The target is an Hpt domain-containing protein from uncultured Desulfovibrio sp.

Target sequence: MGEHFLDVKEALPRVGGNETLYRKLLGTFMEDERETAVQVEGALRNDDRDTAWKLVHNLKGAAANLGAKPLASAAFELEMAIRAGADTAALLGRFSRTLTDTLVAMATYRSA

Starting antibody Fv, numbered sequentially along each chain: VH: QVQLQQPGAELVKPGASVKLSCKASGYTITKHVMHWVKQRPGRGLEWIGRISSFDGVAAYNEKFKSKATLTVDKPSSTAYMALSSLTSADSAVYYCARLPNGGPNSISYWGQGTTLTVSS VL: QAVVTQESALTTSPGETVTLTCRSSTGAVTTGNNANWVQEKPDHLFTGLIGGTSNRAPGVPARFSGSLIGDKAALTITGGQTEDEAIYFCALIGVSGTVFGGGTKLTVL

Computed backbone of the complex, before any changes:
Amino acid sequence: MGEHFLDVKEALPRVGGNETLYRKLLGTFMEDERETAVQVEGALRNDDRDTAWKLVHNLKGAAANLGAKPLASAAFELEMAIRAGADTAALLGRFSRTLTDTLVAMATYRSA
Amino acid sequence: QVQLQQPGAELVKPGASVKLSCKASGYTITKHVMHWVKQRPGRGLEWIGRISSFDGVAAYNEKFKSKATLTVDKPSSTAYMALSSLTSADSAVYYCARLPNGGPNSISYWGQGTTLTVSS
Amino acid sequence: QAVVTQESALTTSPGETVTLTCRSSTGAVTTGNNANWVQEKPDHLFTGLIGGTSNRAPGVPARFSGSLIGDKAALTITGGQTEDEAIYFCALIGVSGTVFGGGTKLTVL
């Protein structure tokens, strides 16, 4: 279940197998990104694509480094639509749901 | 007040290159995508490409990929389109436009167009 | 390459309702295509009317509305006026690019 949203086996080598550091990085990500979907929606509502793009782009990079592949994929698709001026409504919904599920997977891993 | 200012006309010789400008005012250029559009008499509108001013990444209609180059100078809030190896087929009016996305405040803004004449 | 097709010309009268359509060669038009409607008046005066399929720009008269009808985007002018005589372009905006229709010349007699 949670392994779909968080590929620990791929990510852990990037921190030298240091599971304590990895858990700390997950905690930081969860704290920093908990409100990101709401913030992206607000930025798009205000026609502020620079802010929306920066939020999604930065999250994409962090998610990829931590092994959160579905979230990185959802962020990439949303980033491309923001660049194009294309419709973002469905992609933002998918991004928001995937973020929620990823944060749950991260919390589960940290408490195990 | 959003404005896109373009020079009214350019006259150039076949084989030359030209760089068309579009100065944006009344908004933050990095928060929006700028589009370029070609209009020939009786032929409607052709999309040339777009540039995301916030990261400088451009995308082009395949028909124009070897003809047009899009850039943005953020300090001057000016978008540019360079057209190379000009022929009479390039004679047209060229617009910059801020087209709306699917979000709120979906208003397009158009420059007045630059009339490019390619003539010997 | 997508082709976007519009009626070449339509005629209406003051007070009548007219609907312009916008079809894509690649399939049904959806909200994902971010359909846009732009009015061209003499002398190359372009005014954005509708974006995001149905979002009317501030300052654009309420008689202009955008929608999806079947597999097409549509611009409806409810109670058209003589000043609405113009050419109307639709544009479909996507990640891979933007495509304009050929434009509809609307005559108001």

Nothing here has been measured at the bench: every structure and every change in binding is a computer prediction.

## Mutant 1

We begin with lysine in place of heavy-chain Pro104 and alanine in place of light-chain Gly32. The proline has no lasting contact with the target, and the glycine only grazes target Asp87.

These edits, when placed in the starting design, favorably shift predicted binding. Lysine finds no steady partner either, and alanine still just grazes Asp87, so the contacts don't explain the gain. This mutant becomes the parent sequence, the design we build on.

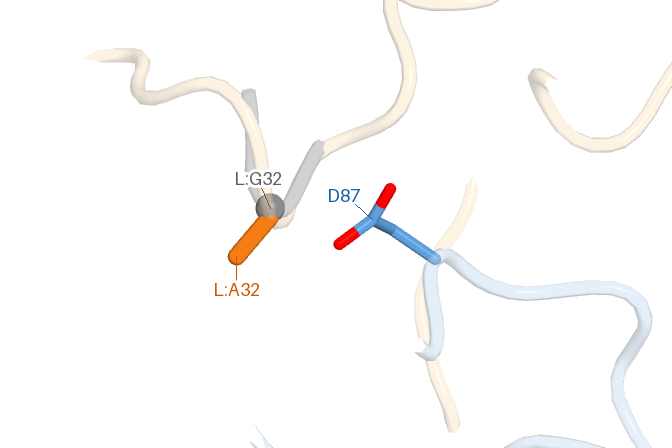
Alanine in place of light-chain Gly32 beside target Asp87, with the old residue gray, the new one orange and the target blue. Here and below, any dashes link polar atoms that lie close in one sampled model; the text counts only contacts that most of the models share.

## Mutant 2

Now we put arginine in place of heavy-chain His35, heavy-chain Ser52 and light-chain Thr31. Ser52 hydrogen-bonds to the backbone of target Arg83, while His35 and Thr31 brush target Ala84 and Asp87, respectively.

Introduced into the parent sequence, the arginines produce a large loss in predicted binding. The antibody can't be placed reliably, so we have no new contacts to read. A long, positive side chain beside target Arg83 may bring both crowding and repulsion. We keep the parent.

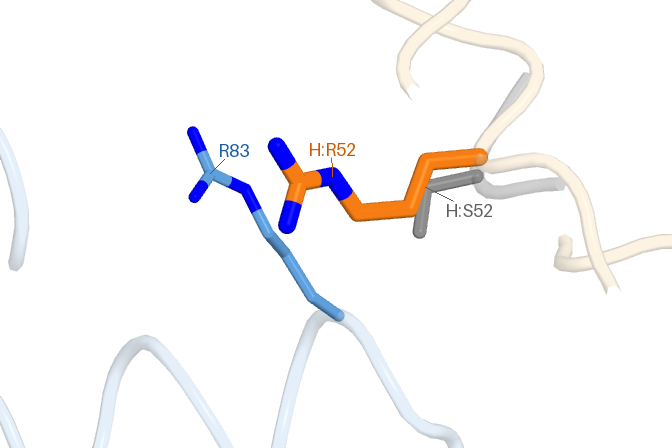
Arginine in place of heavy-chain Ser52, laid onto the parent's pose near target Arg83.

## Mutant 3

Next, in the heavy chain, come phenylalanine in place of Lys31 and isoleucine in place of both His32 and Asn105. Lys31 forms a salt bridge with target Asp48 and a backbone-to-backbone hydrogen bond with target Arg49. His32 rests against target Asp47, which Asn105 just reaches.

So here's the deal with this mutant: it's predicted to bind far worse. No trustworthy complex emerges. Plausibly, these greasy side chains are a poor match for an acidic loop, and we leave them behind.

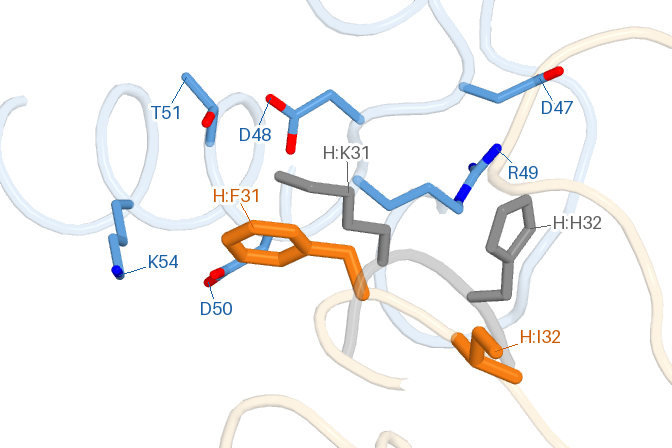
Phenylalanine and isoleucine in place of heavy-chain Lys31 and His32, laid onto the parent's pose near target Asp47, Asp48, Arg49 and Asp50.

## Mutant 4

Take glutamate in place of heavy-chain Asp55 and valine in place of heavy-chain Asn101. Asp55 lies against target Trp53 and salt-bridges target Arg83. Asn101 sits against target Arg49 and Gly85.

Introducing the pair sharply decreases computed affinity and leaves the binding geometry uncertain. Glutamate keeps the charge but may overreach its partner, and valine gives up a polar amide. We can't separate those effects, and neither edit stays.

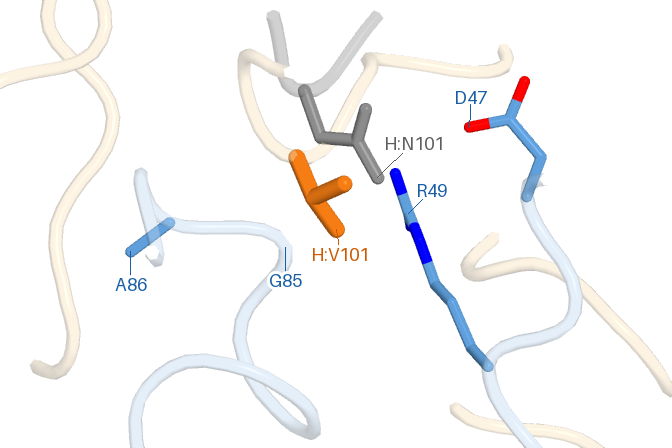
Valine in place of heavy-chain Asn101, with target Asp47, Arg49, Gly85 and Ala86.

## Mutant 5

Here we have glutamine in place of heavy-chain Lys31, tyrosine in place of heavy-chain Arg50 and serine in place of light-chain Ile93. Lys31 holds target Asp48 and Arg49, Arg50 leans on target Ala84, and Ile93 skims target Ala84 through Ala86.

Judged against the parent sequence, the set confers greatly diminished binding in the model, and we drop it. There is no dependable structure to inspect, but neutral glutamine cannot keep the salt bridge to Asp48, which may contribute.

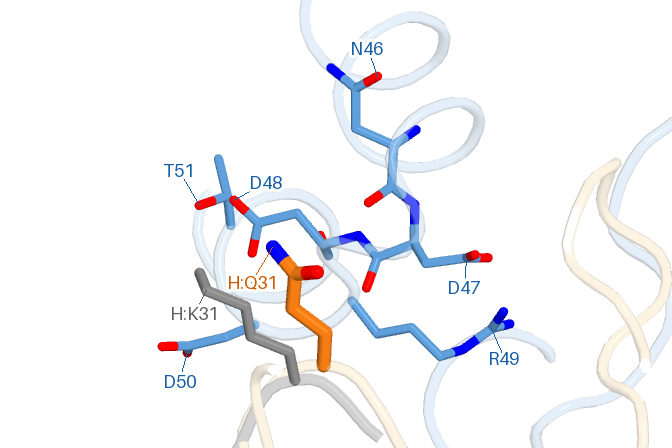
Glutamine in place of heavy-chain Lys31, laid onto the parent's pose beside target Asn46 through Thr51.

## Mutant 6

Consider tryptophan in place of heavy-chain Phe54 and serine in place of light-chain Gly94. The phenylalanine nestles among target Arg49, Asp50, Trp53 and Arg83. The glycine lightly touches target Ala84 and Ala86.

These edits, when placed in the parent sequence, favorably shift predicted binding. Both new residues keep the same neighbors. Nearby, heavy-chain Lys31 gains packing and a backbone hydrogen bond with target Asp50, heavy-chain Ser52 moves its hydrogen bond from the backbone of target Arg83 to its side chain, and heavy-chain Asp55 leaves target Trp53. The broader ring may fit better among those arginine and aromatic side chains, though the serine could matter too. We carry both forward.

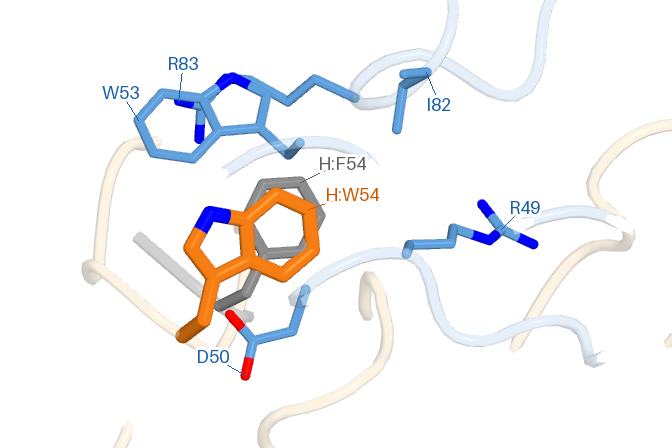
Tryptophan in place of heavy-chain Phe54, among target Arg49, Asp50, Trp53, Ile82 and Arg83.

## Mutant 7

This one has threonine in place of heavy-chain Pro100, aspartate in place of heavy-chain Asn105 and phenylalanine in place of light-chain Ser94. The old contacts are all faint: Pro100 with target Arg49 and Gly85, Asn105 with target Arg45, and Ser94 with target Ala84 and Ala86.

Introduced into the parent sequence, the edits produce a loss in modelled binding. Threonine and aspartate have no stable contacts, and phenylalanine merely grazes Ala84. Light-chain Ile93 gains target Ala86, but light-chain Val95 loses target Ala81. Heavy-chain Lys31 and Asn101 also lose hydrogen bonds to target Asp50 and Asp47, respectively, suggesting that the loops sit less well. The parent stands.

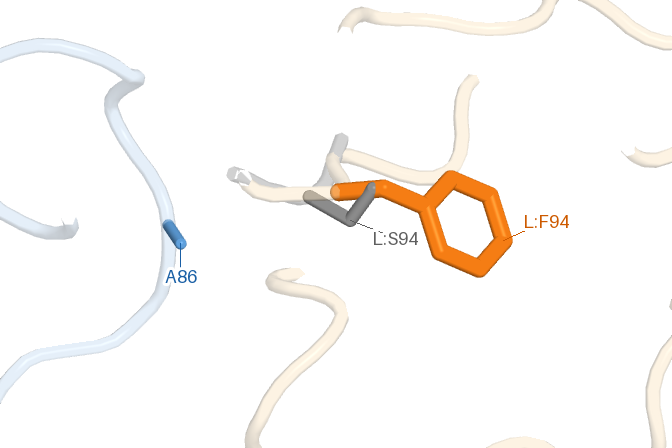
Phenylalanine in place of light-chain Ser94, near target Ala86.

## Mutant 8

Now try asparagine in place of heavy-chain Ser52, tyrosine in place of heavy-chain Asn105 and phenylalanine in place of light-chain Ile93. Ser52 hydrogen-bonds to target Arg83, Asn105 brushes target Arg45, and Ile93 rests on target Gly85.

Here's the deal with this trio: we expect it to bind much worse, so it goes no further. The model finds no convincing arrangement. Every replacement is larger than the original, which makes crowding a reasonable guess.

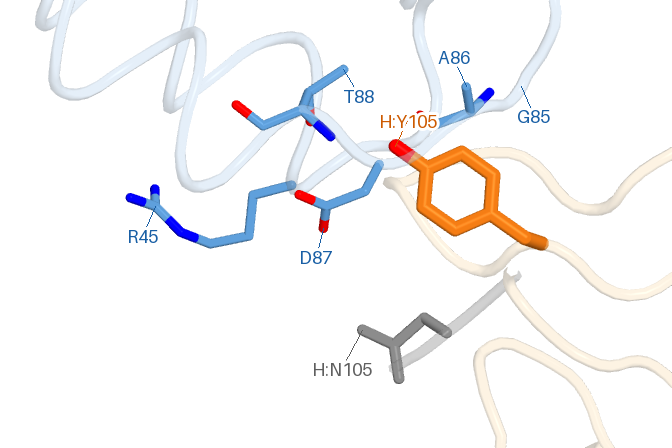
Tyrosine in place of heavy-chain Asn105, laid onto the parent's pose near target Arg45 and Gly85 through Thr88.

## Mutant 9

Here is a single edit, serine in place of heavy-chain Thr30, a residue in glancing contact with target Asp50.

Introducing it increases predicted affinity. Serine keeps the hydroxyl, sheds a methyl group and touches Asp50 just as lightly. The credit belongs to this edit, although the contacts don't tell us why. It joins the parent sequence.

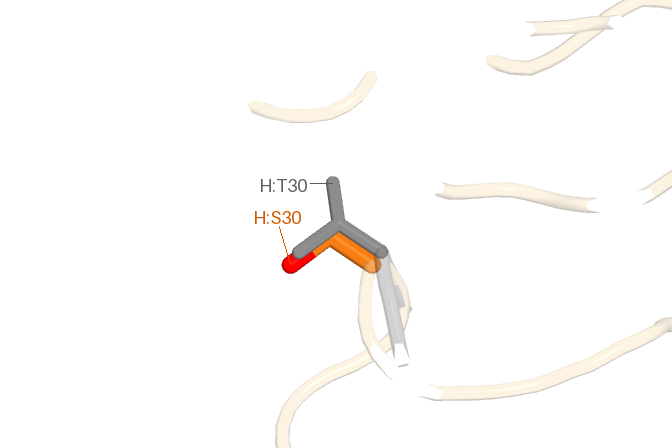
Serine in place of heavy-chain Thr30, with no target residue close enough to draw.

## Mutant 10

Staying in the heavy chain, we have aspartate in place of Thr28, alanine in place of Pro100 and threonine in place of Ser106. Pro100 skims target Arg49 and Gly85, and the others have no persistent contact.

Judged against the parent sequence, the combination confers improved predicted binding. Alanine grazes target Asp47, while the other replacements still lack steady partners. Around them, hydrogen bonds rearrange. Heavy-chain Asn105 now bonds to target Arg49 and the backbone of target Ala86, and the backbone of heavy-chain Asn101 bonds to Asp47. In exchange, heavy-chain Arg50, Leu99 and Asn101 lose bonds to target Arg83, Arg49 and Leu44, respectively.

Perhaps the CDR-H3 loop settles differently without its rigid proline. But mutant 7 also removes that proline and fares worse, so we can't single out that change. All three edits go forward.

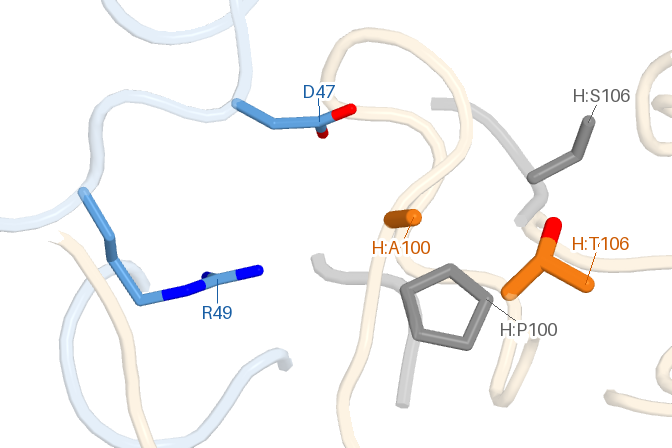
Alanine and threonine in place of heavy-chain Pro100 and Ser106, with target Asp47 and Arg49.

## Mutant 11

Over in the light chain, take tyrosine in place of Thr31 and glycine in place of Ile93. Thr31 just reaches target Asp87, and Ile93 lies against target Gly85.

These edits, when placed in the parent sequence, shift computed binding very unfavorably, with no well-defined complex. Glycine removes the side chain that covers Gly85 and may leave a gap, though tyrosine could share the blame. We keep neither.

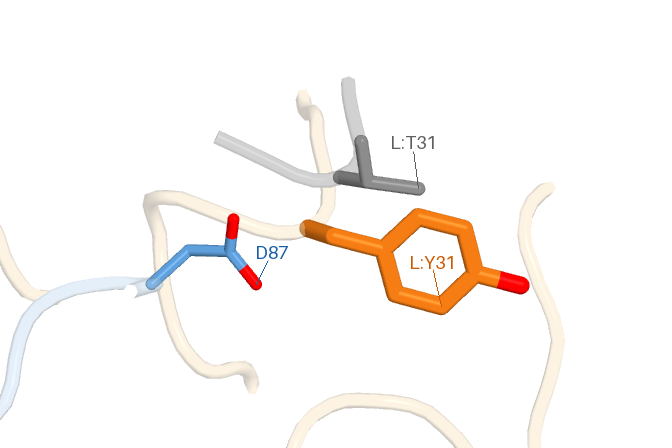
Tyrosine in place of light-chain Thr31, laid onto the parent's pose beside target Asp87.

## Mutant 12

Back in the heavy chain, we put tryptophan in place of Arg50, aspartate in place of Ser52 and glutamate in place of Asn105. Arg50 contacts target Ala84, Ser52 bonds to target Arg83, and Asn105 bonds to target Arg49 and the target backbone at Gly85 and Ala86.

Introduced into the parent sequence, they produce a large predicted loss in binding. Tryptophan still meets Ala84, and aspartate even salt-bridges Arg83, but glutamate holds none of the asparagine's partners. The antibody shifts, gaining light-chain contacts with target Ala86 and Asp87 while heavy-chain Lys31 loses its bonds to target Asp48 and Arg49. Apparently a new charge pair can't repay those losses. We stay with the parent.

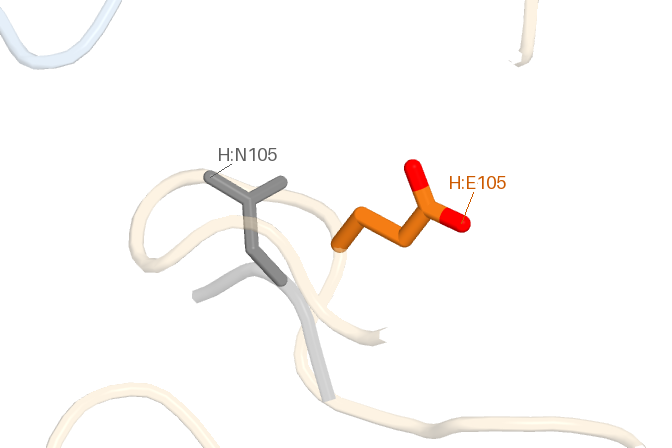
Glutamate in place of heavy-chain Asn105, with the parent laid onto the new pose and no target residue close enough to draw.

## Mutant 13

Next are asparagine in place of heavy-chain Arg50, serine in place of heavy-chain Gly102 and threonine in place of light-chain Val95. Arg50 meets target Ala84, the Gly102 backbone bonds to target Asp47, and Val95 covers target Met80, Ala81 and Ala84.

So here's the deal with this mutant: it binds worse in the model. Asparagine only brushes target Arg83 and Ala84, and threonine keeps just Met80. The serine and light-chain Ala32 bond to target Asp87, but heavy-chain Asn101 loses its bond to Asp47, and heavy-chain Asn105 loses target Arg49 and Ala86. A redirected CDR-H3 and a hydroxyl on a nonpolar patch may both cost something. The parent remains.

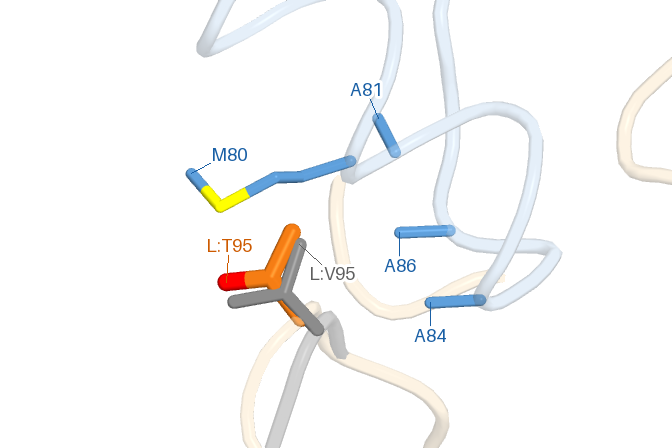
Threonine in place of light-chain Val95, with target Met80, Ala81, Ala84 and Ala86.

## Mutant 14

These heavy-chain edits are threonine in place of His35, glutamate in place of Asp55 and methionine in place of Asn105. His35 grazes target Ala84, Asp55 pairs with target Arg83, and Asn105 bonds to target Arg49, Gly85 and Ala86.

Introducing them greatly decreases expected affinity, and we set them aside. The complex is too uncertain to read. Still, methionine cannot reproduce an amide's hydrogen bonds, and glutamate at position 55 again accompanies a steep decline, so both are suspects.

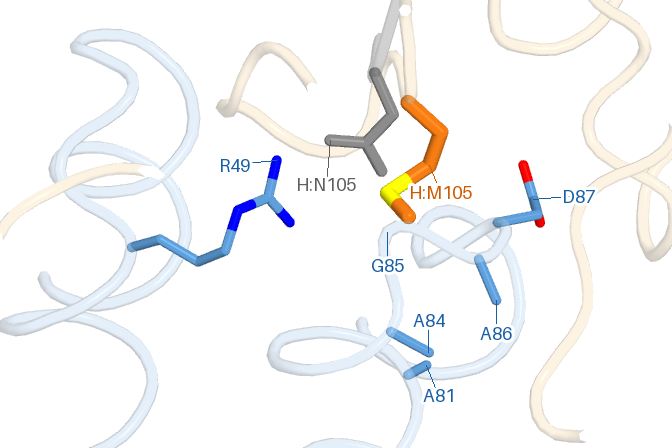
Methionine in place of heavy-chain Asn105, laid onto the parent's pose near target Arg49, Ala81 and Ala84 through Asp87.

## Mutant 15

Now pair asparagine in place of heavy-chain Arg50 with glutamate in place of light-chain Ile93. The old residues rest on target Ala84 and Gly85, respectively.

Judged against the parent sequence, the pair confers severely diminished predicted binding, with no reliable placement on the target. Mutant 13 retains a defined complex with the same asparagine, which hints that a charge against Gly85 is costly, although the accompanying edits differ. Neither edit is kept.

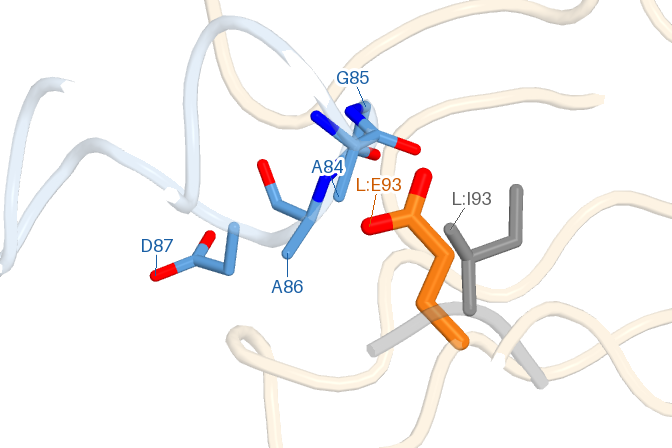
Glutamate in place of light-chain Ile93, laid onto the parent's pose beside target Ala84 through Asp87.

## What this target wants

The best design is mutant 10, predicted to bind far better than the start, with a confidently modelled interface. It has acquired heavy-chain Asp28, Ser30, Trp54, Ala100, Lys104 and Thr106, plus light-chain Ala32 and Ser94.

Its sequence: VH: QVQLQQPGAELVKPGASVKLSCKASGYDISKHVMHWVKQRPGRGLEWIGRISSWDGVAAYNEKFKSKATLTVDKPSSTAYMALSSLTSADSAVYYCARLANGGKNTISYWGQGTTLTVSS VL: QAVVTQESALTTSPGETVTLTCRSSTGAVTTANNANWVQEKPDHLFTGLIGGTSNRAPGVPARFSGSLIGDKAALTITGGQTEDEAIYFCALISVSGTVFGGGTKLTVL

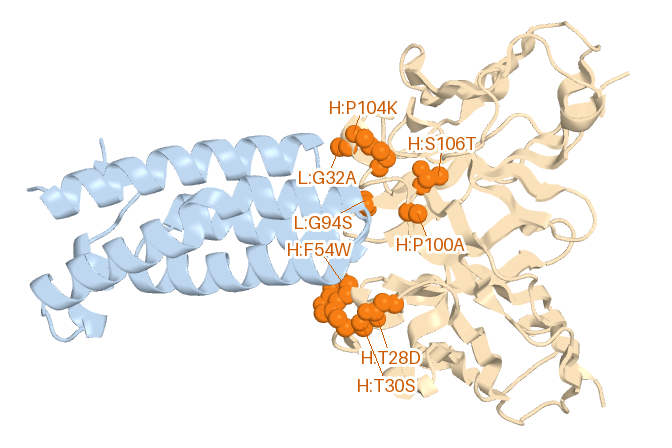
The whole final complex, with the target pale blue, the antibody pale orange and side chains that differ from the start as orange spheres.

At the target's acidic stretch, Asp47 through Asp50, the predictions favor a positive heavy-chain Lys31 and a hydrogen-bonding heavy-chain His32, with the backbone of heavy-chain residues 101 to 103 also holding Asp47. Against target Arg49 and Trp53, they favor a broad aromatic at heavy-chain 54. For target Arg83, they favor the small hydroxyl of heavy-chain Ser52 and the short acid of heavy-chain Asp55.

Along target Met80 through Ala86, the preference is for branched, nonpolar side chains at light-chain 93 and 95, with heavy-chain Arg50 against Ala84. Amides serve the exposed backbone: light-chain Asn34 bonds to target Gly85, and heavy-chain Asn105 links that same loop to target Arg49.

The predictions disfavor removing the charge at heavy-chain 31, enlarging heavy-chain 52 or 55, and replacing heavy-chain Arg50, heavy-chain Asn105 or light-chain Ile93, though each warning rests on combined edits. Apart from the tryptophan, the edits in the improved mutants fall at positions with little or no target contact. What the predictions favor, then, is keeping the central side chains and making modest changes in the loops around them.